Scientist: The target is a protein adenylyltransferase, and the starting design is a 71-residue minibinder.

Target sequence: MYVIETLRRHGKEIRERFSVRRMGVFGSYARGDQREGSDVDILVEFDKPTFDNFMDLSIYLKDLLGKEVDLVTPNSLSPYIRPMVEKEVVWCG

Starting design: MTEAEAKARRARHFKEYLKSFPKRLRLAGLGGDKDLSPEERREIVARLREAQLENDLDRIDAIFAEFRARR

The predicted pose of the binder on its target:
Amino acid sequence: MYVIETLRRHGKEIRERFSVRRMGVFGSYARGDQREGSDVDILVEFDKPTFDNFMDLSIYLKDLLGKEVDLVTPNSLSPYIRPMVEKEVVWCG
Amino acid sequence: MTEAEAKARRARHFKEYLKSFPKRLRLAGLGGDKDLSPEERREIVARLREAQLENDLDRIDAIFAEFRARR
Repeated sequence: MYVIETLRRHGKEIRERFSVRRMGVFGSYARGDQREGSDVDILVEFDKPTFDNFMDLSIYLKDLLGKEVDLVTPNSLSPYIRPMVEKEVVWCG
Repeated sequence: MTEAEAKARRARHFKEYLKSFPKRLRLAGLGGDKDLSPEERREIVARLREAQLENDLDRIDAIFAEFRARR
């Protein structure tokens, strides 16, 4: 399964159902050095930042990808880590 | 799916969110689990539950920023 391609294919549904402004992949799946069982690290910005949207999106992505997902927002990242993540992120929409 | 089922799934998933807490703390700049006292961990979890009840994701950022400021 190609994680980034799959997310892009479902981009309209993700944006509309969960009020996502944009979403991208970082970490091992962005670099291409993932191992079997690696969590998919996802960076998301919401137009409506609610817990319901966050939890529902996390559940949706786990079901869609068949993999564990670590969903984070840019503002939850430390000022030191955030630029490093934003530099490597591959935006899916 | 019913509203009750959706609510139950979110509650279960929030428990899974809390299980990933050591990684989330590292990404937030709060170090690892052993950098927080048991009292600090309990406080953060309690405040995250309040943010969940208020359905306010931005509250998480404020909580992490506050604990970073204590360092």

How does the binder sit?

Colleague: All the structures and outcomes here are computed rather than measured, so real binding may differ. The binder's three helices gather around the target's Phe51. The first lies along target Phe54 and Met55 and forms salt bridges with several aspartates. The loop after the second meets the target backbone, and the third reaches from target Pro49 to Pro79. Each round mutates the parent sequence, meaning the best binder so far.

Scientist: Consider Asp56 to Tyr in the binder. Does it raise, lower, or preserve binding?

Colleague: It lowers predicted binding. This loop aspartate only grazes the target, whereas tyrosine rests against target Thr50 and Phe51 and makes a backbone hydrogen bond with Pro49. However, binder Ala51 loses its contact with target Phe51, and binder Asn55 loses part of its hold, which may outweigh the gain.

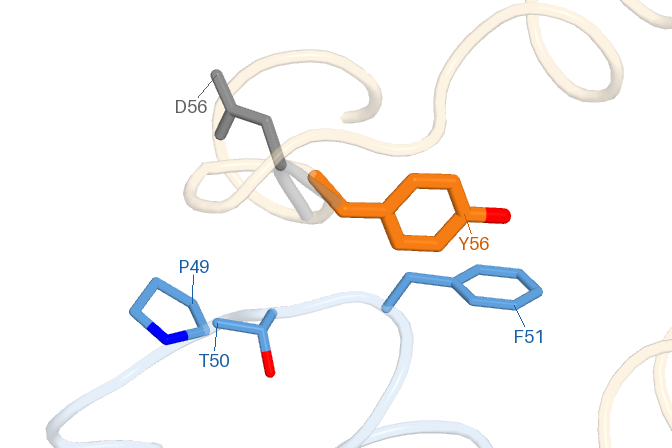
Binder Asp56 to Tyr, with the old side chain gray, the new one orange, and target Pro49, Thr50 and Phe51 blue. These views use one predicted model apiece and draw its polar contacts as dashes; the text counts only contacts that most of the models share.

Scientist: Is the Asn55 to Arg version a better binder than the parent sequence?

Colleague: No, they're predicted to be on par, so the parent stays. The loop asparagine hydrogen bonds to the backbone of target Phe51 and Asp52. Arginine bonds to the former through its backbone and forms a salt bridge with the latter, while binder Arg10 loses its bridge to target Asp56. These changes may cancel.

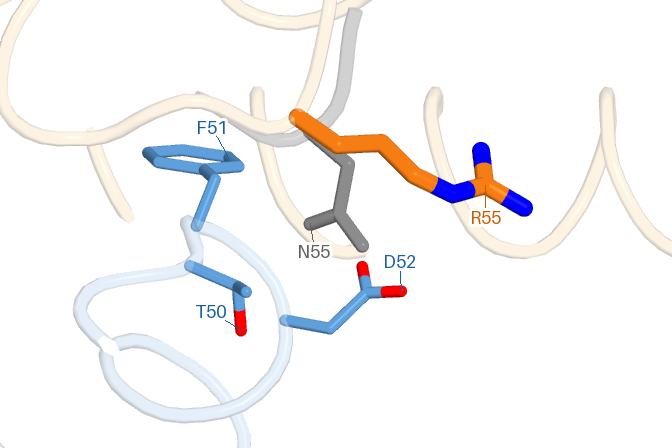
Binder Asn55 to Arg beside target Thr50, Phe51 and Asp52.

Scientist: Is binding lower or higher after Asp61 to His?

Colleague: Higher in the prediction, and this becomes the parent sequence. In the third helix, aspartate touches target Asn75 and hydrogen bonds to the backbone of Ser76. Histidine lies against both and hydrogen bonds to target Thr73. A polar ring may suit this uncharged patch, though contacts also shift along the binder's first helix.

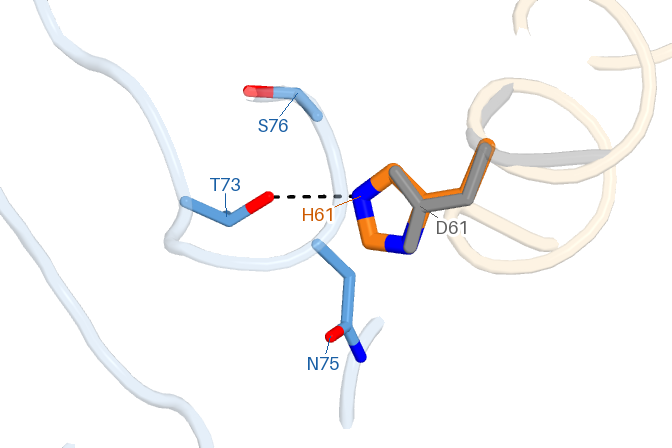
Binder Asp61 to His beside target Thr73, Asn75 and Ser76.

Scientist: Take binder Asp56 to Trp together with Leu57 to Ile. Do they raise, lower, or preserve binding?

Colleague: They lower computed binding, so neither is kept. Tryptophan reaches target Phe51, Phe54 and Met55, where aspartate contributed little. Isoleucine, at the start of the third helix, trades leucine's contact with target Thr50 for Thr73. Binder Glu16, Tyr17 and Arg24 lose contacts with the very residues tryptophan covers, suggesting competition for that surface, but the mutations' effects can't be separated.

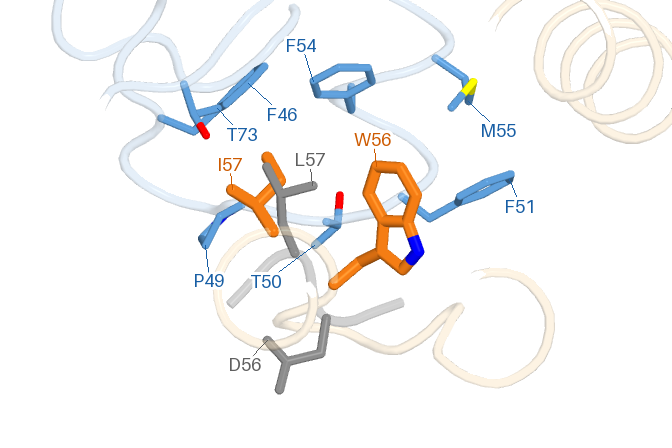
Binder Asp56 to Trp and Leu57 to Ile among target Phe46, Pro49, Phe51, Phe54 and Met55.

Scientist: Does Leu57 to Lys make a better binder than the parent sequence?

Colleague: No, it's predicted to be far poorer. Leucine nestles among target Phe46, Pro49, Thr50 and Phe54. Lysine keeps the backbone hydrogen bond to Pro49 and touches target Phe51, but no longer packs against Phe46 or Pro49. This largely nonpolar site probably suits a branched hydrocarbon much better than a flexible, charged chain.

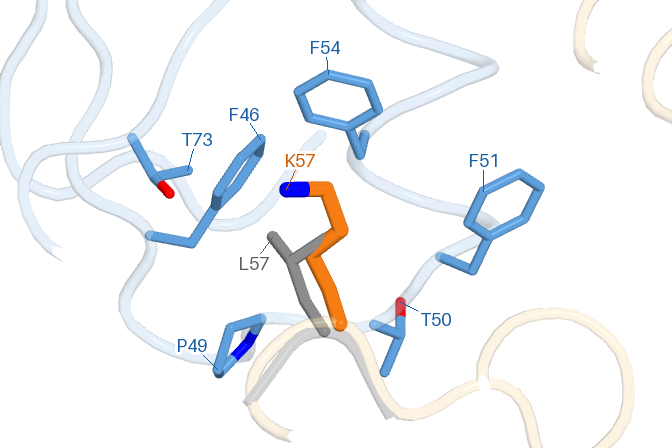
Binder Leu57 to Lys among target Phe46, Pro49, Thr50, Phe51 and Phe54.

Scientist: Is binding lower or higher after Arg10 to Gln?

Colleague: Neither; modelled binding is essentially the same, and arginine stays. It forms a salt bridge from the first helix to target Asp52, while glutamine finds no lasting contact. The bridge apparently adds little, as is common when water competes for the charges.

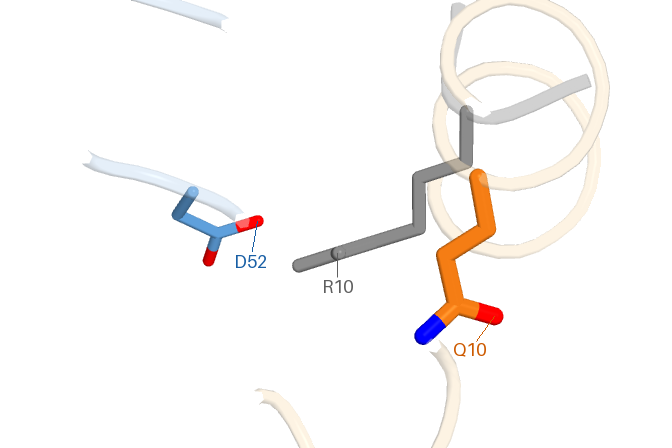
Binder Arg10 to Gln near target Asp52.

Scientist: Consider Leu27 to Met with Phe64 to Glu. What happens to binding?

Colleague: It's predicted to rise, and both join the parent sequence. In the first helix, methionine keeps leucine's contact with target Leu77 and its backbone hydrogen bond with Ser78, and its longer chain also reaches target Phe26. In the third helix, phenylalanine rested on target Ser76, which glutamate hardly meets. Either mutation, or both, could be responsible.

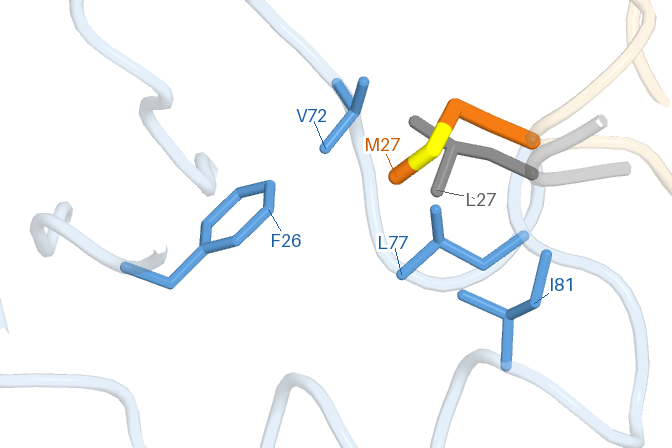
Binder Leu27 to Met among target Phe26, Val72, Leu77 and Ile81.

Scientist: Is the Gln52 to Ala version better than the parent sequence?

Colleague: Yes, it's the better predicted binder, and it is carried forward. Both side chains touch target Phe51 from the second helix, so the contacts don't explain the gain. Alanine favors helices and puts no polar group beside the ring, which might help.

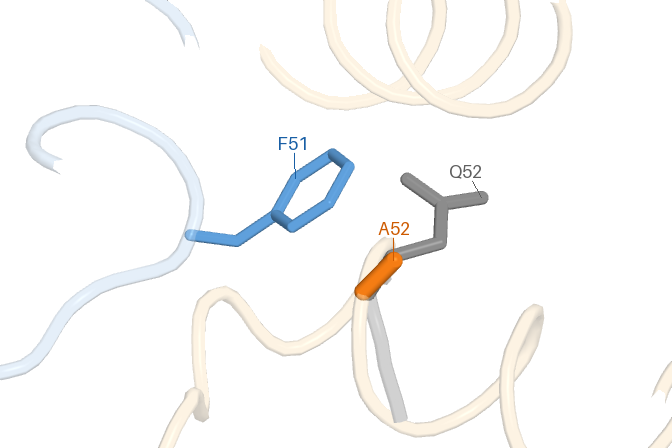
Binder Gln52 to Ala beside target Phe51.

Scientist: Is binding lower or higher after Asn55 to Tyr plus Asp58 to Trp?

Colleague: Much lower, by prediction. Tyrosine only brushes target Phe51 and Asp52, giving up the hydrogen bonds that asparagine's small amide makes there. Tryptophan, in the third helix, sits on target Pro49 as aspartate did. The lost loop bonds are a plausible cause, although neither mutation is seen alone.

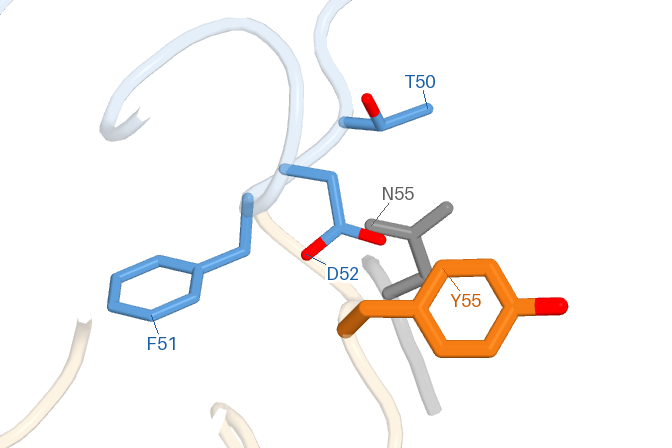
Binder Asn55 to Tyr beside target Thr50, Phe51 and Asp52.

Scientist: Does Tyr17 to Leu raise, lower, or preserve binding?

Colleague: It sharply lowers expected binding. From the first helix, tyrosine spans target Phe51, Phe54 and Met55, while leucine reaches only Met55. Binder Arg10 and His13 also come away from Phe51. Being hydrophobic seems insufficient here: the patch probably needs the reach and flat face of a ring.

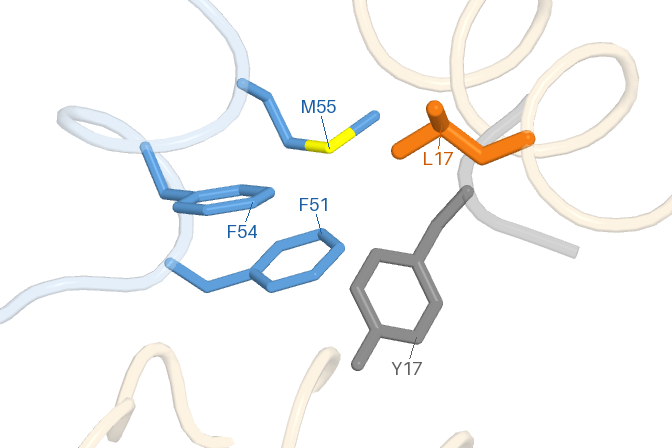
Binder Tyr17 to Leu beside target Phe51, Phe54 and Met55.

Scientist: Is the version with His13 to Gln and His61 to Asp a better binder?

Colleague: No, it's computed to be on par, and both histidines stay. In the first helix, glutamine holds on to target Phe51 and Met55 but loses Ile59. The restored aspartate now hydrogen bonds to target Thr73 and touches Asn75 and Ser76, much as histidine does. Histidine's earlier advantage may therefore depend on the surrounding sequence.

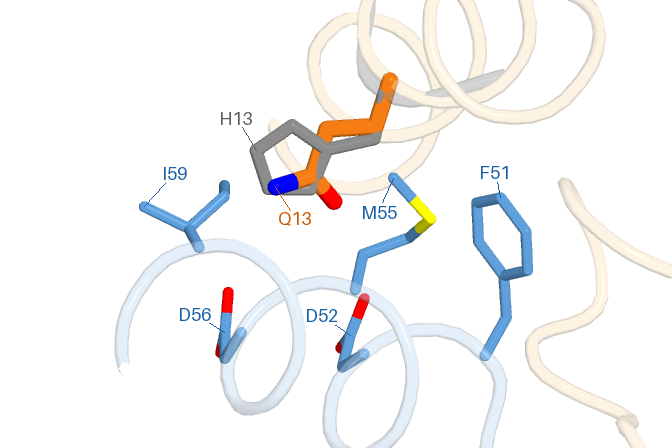
Binder His13 to Gln near target Phe51, Met55 and Ile59.

Scientist: Is binding lower or higher after Leu57 to Ala?

Colleague: Far lower in the prediction. Alanine retains the backbone hydrogen bond and the contacts with target Pro49 and Thr50, but falls short of Phe46 and Phe54. Together with the lysine result, this suggests that filling the site with nonpolar bulk is what matters.

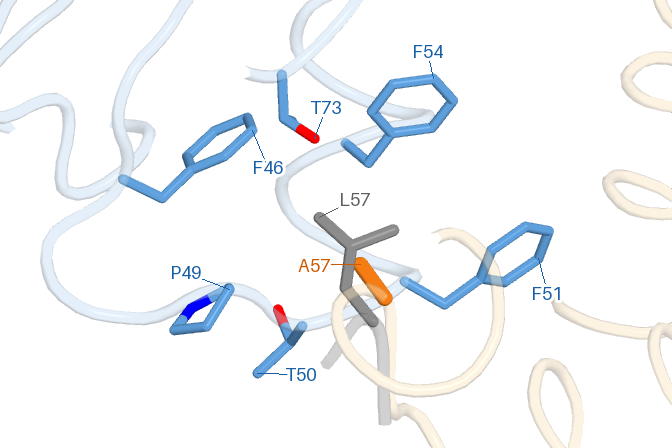
Binder Leu57 to Ala among target Phe46, Pro49, Thr50 and Phe54.

Scientist: Consider Arg26 to Lys. Does it raise, lower, or preserve binding?

Colleague: It preserves modelled binding, and the parent sequence stands. Either side chain only skims target Ile81 from the first helix, and the charge is unchanged, so there is probably little to disturb.

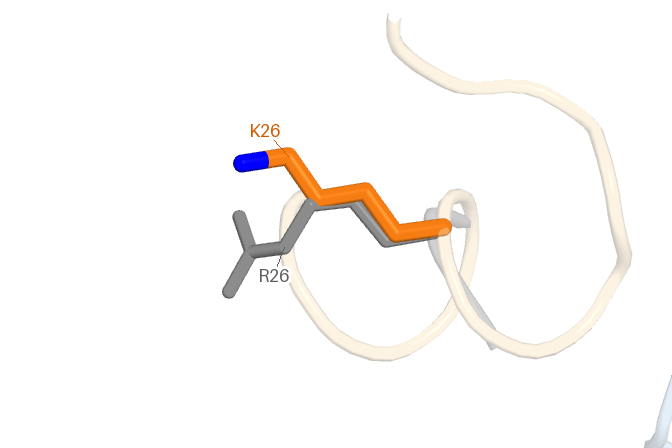
Binder Arg26 to Lys, with no target residue near enough to be drawn.

Scientist: Do Arg24 to Lys and Met27 to Leu together make a better binder?

Colleague: No, the prediction puts them level with the parent, which stays. Lysine, in the first helix, still touches target Phe54 but lacks arginine's hydrogen bond to the backbone of target Leu71. Leucine loses target Phe26 while keeping Leu77 and Ser78. Those lost contacts seem dispensable, which cautions against crediting methionine alone for the earlier gain.

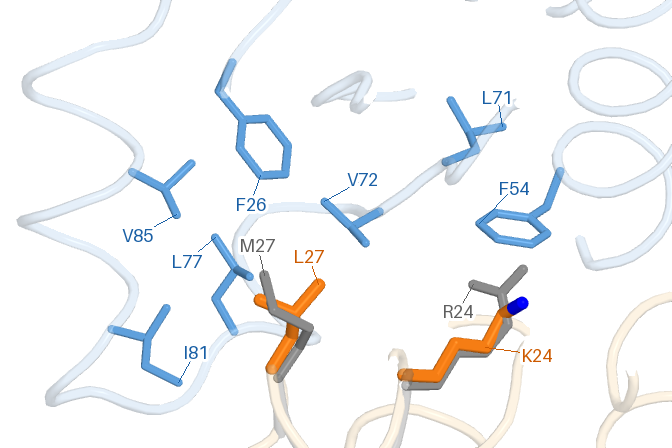
Binder Arg24 to Lys and Met27 to Leu near target Phe26, Phe54, Leu71 and Leu77.

Scientist: Is binding lower or higher after Met27 to Val with Ile60 to Val?

Colleague: Lower, as computed. Binder Val27 loses methionine's packing against target Phe26 and Leu77, along with the backbone bond to Ser78. In the third helix, Val60 scarcely reaches target Phe51, which isoleucine rested on. Shorter side chains probably leave gaps, though each one's share is unknown.

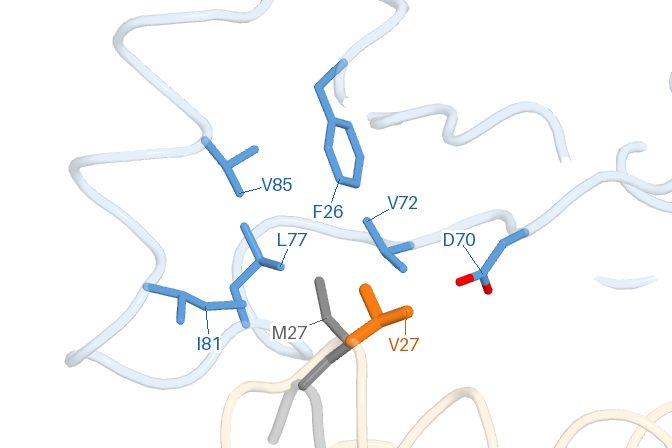
Binder Met27 to Val among target Phe26, Val72, Leu77 and Ile81.

Scientist: Is the Phe14 to Arg version a better binder than the parent sequence?

Colleague: No, it's expected to be much poorer. This first-helix phenylalanine lies against target Phe51, whereas arginine makes no stable contact. Binder Arg10 also loses its hold on target Phe51 and Asp52. A charged side chain likely cannot replace the packing between the rings.

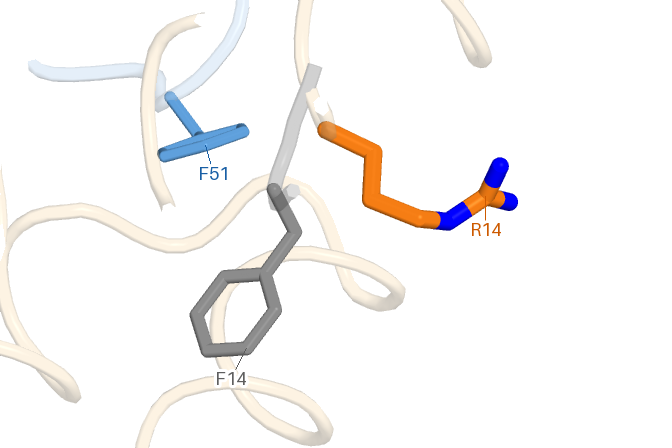
Binder Phe14 to Arg beside target Phe51.

Scientist: Which design is best overall?

Colleague: The one carrying Leu27 to Met, Gln52 to Ala, Asp61 to His and Phe64 to Glu. It is predicted to bind far better than the start, and its interface is modelled with confidence.

Final design: MTEAEAKARRARHFKEYLKSFPKRLRMAGLGGDKDLSPEERREIVARLREAALENDLDRIHAIEAEFRARR

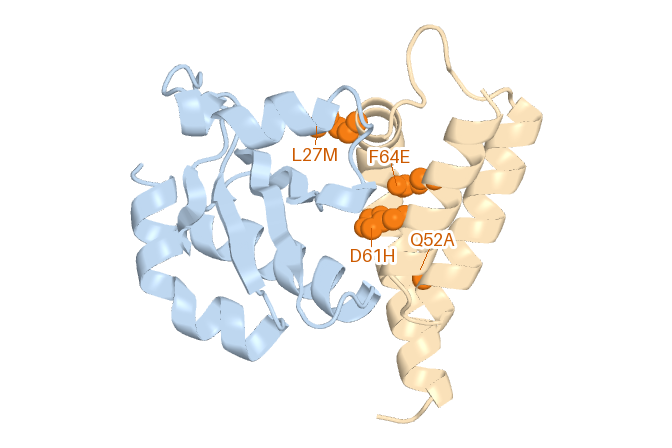
The final complex, with the target pale blue, the binder pale orange, and side chains that differ from the start as orange spheres.

Scientist: So what does this target want from a binder?

Colleague: The predictions favor close nonpolar packing over target Phe46, Phe51, Phe54 and Met55. On the binder, that means aromatic rings at 14 and 17, leucine at 57, and alanine rather than glutamine at 52. Around this core, they favor methionine or leucine at binder position 27, against target Leu77, and a residue at binder position 55 that keeps hydrogen bonding to the target backbone, as asparagine and arginine do. Binder position 61 suits a polar side chain that can bond to target Thr73, while 10 and 26 tolerate the substitutions tried.

The predictions disfavor putting a positive charge at binder position 14 or 57, shrinking 17 or 57, and adding a bulky ring at 56. They also disfavor large aromatics at 55 and 58 together, and valines at 27 and 60 together.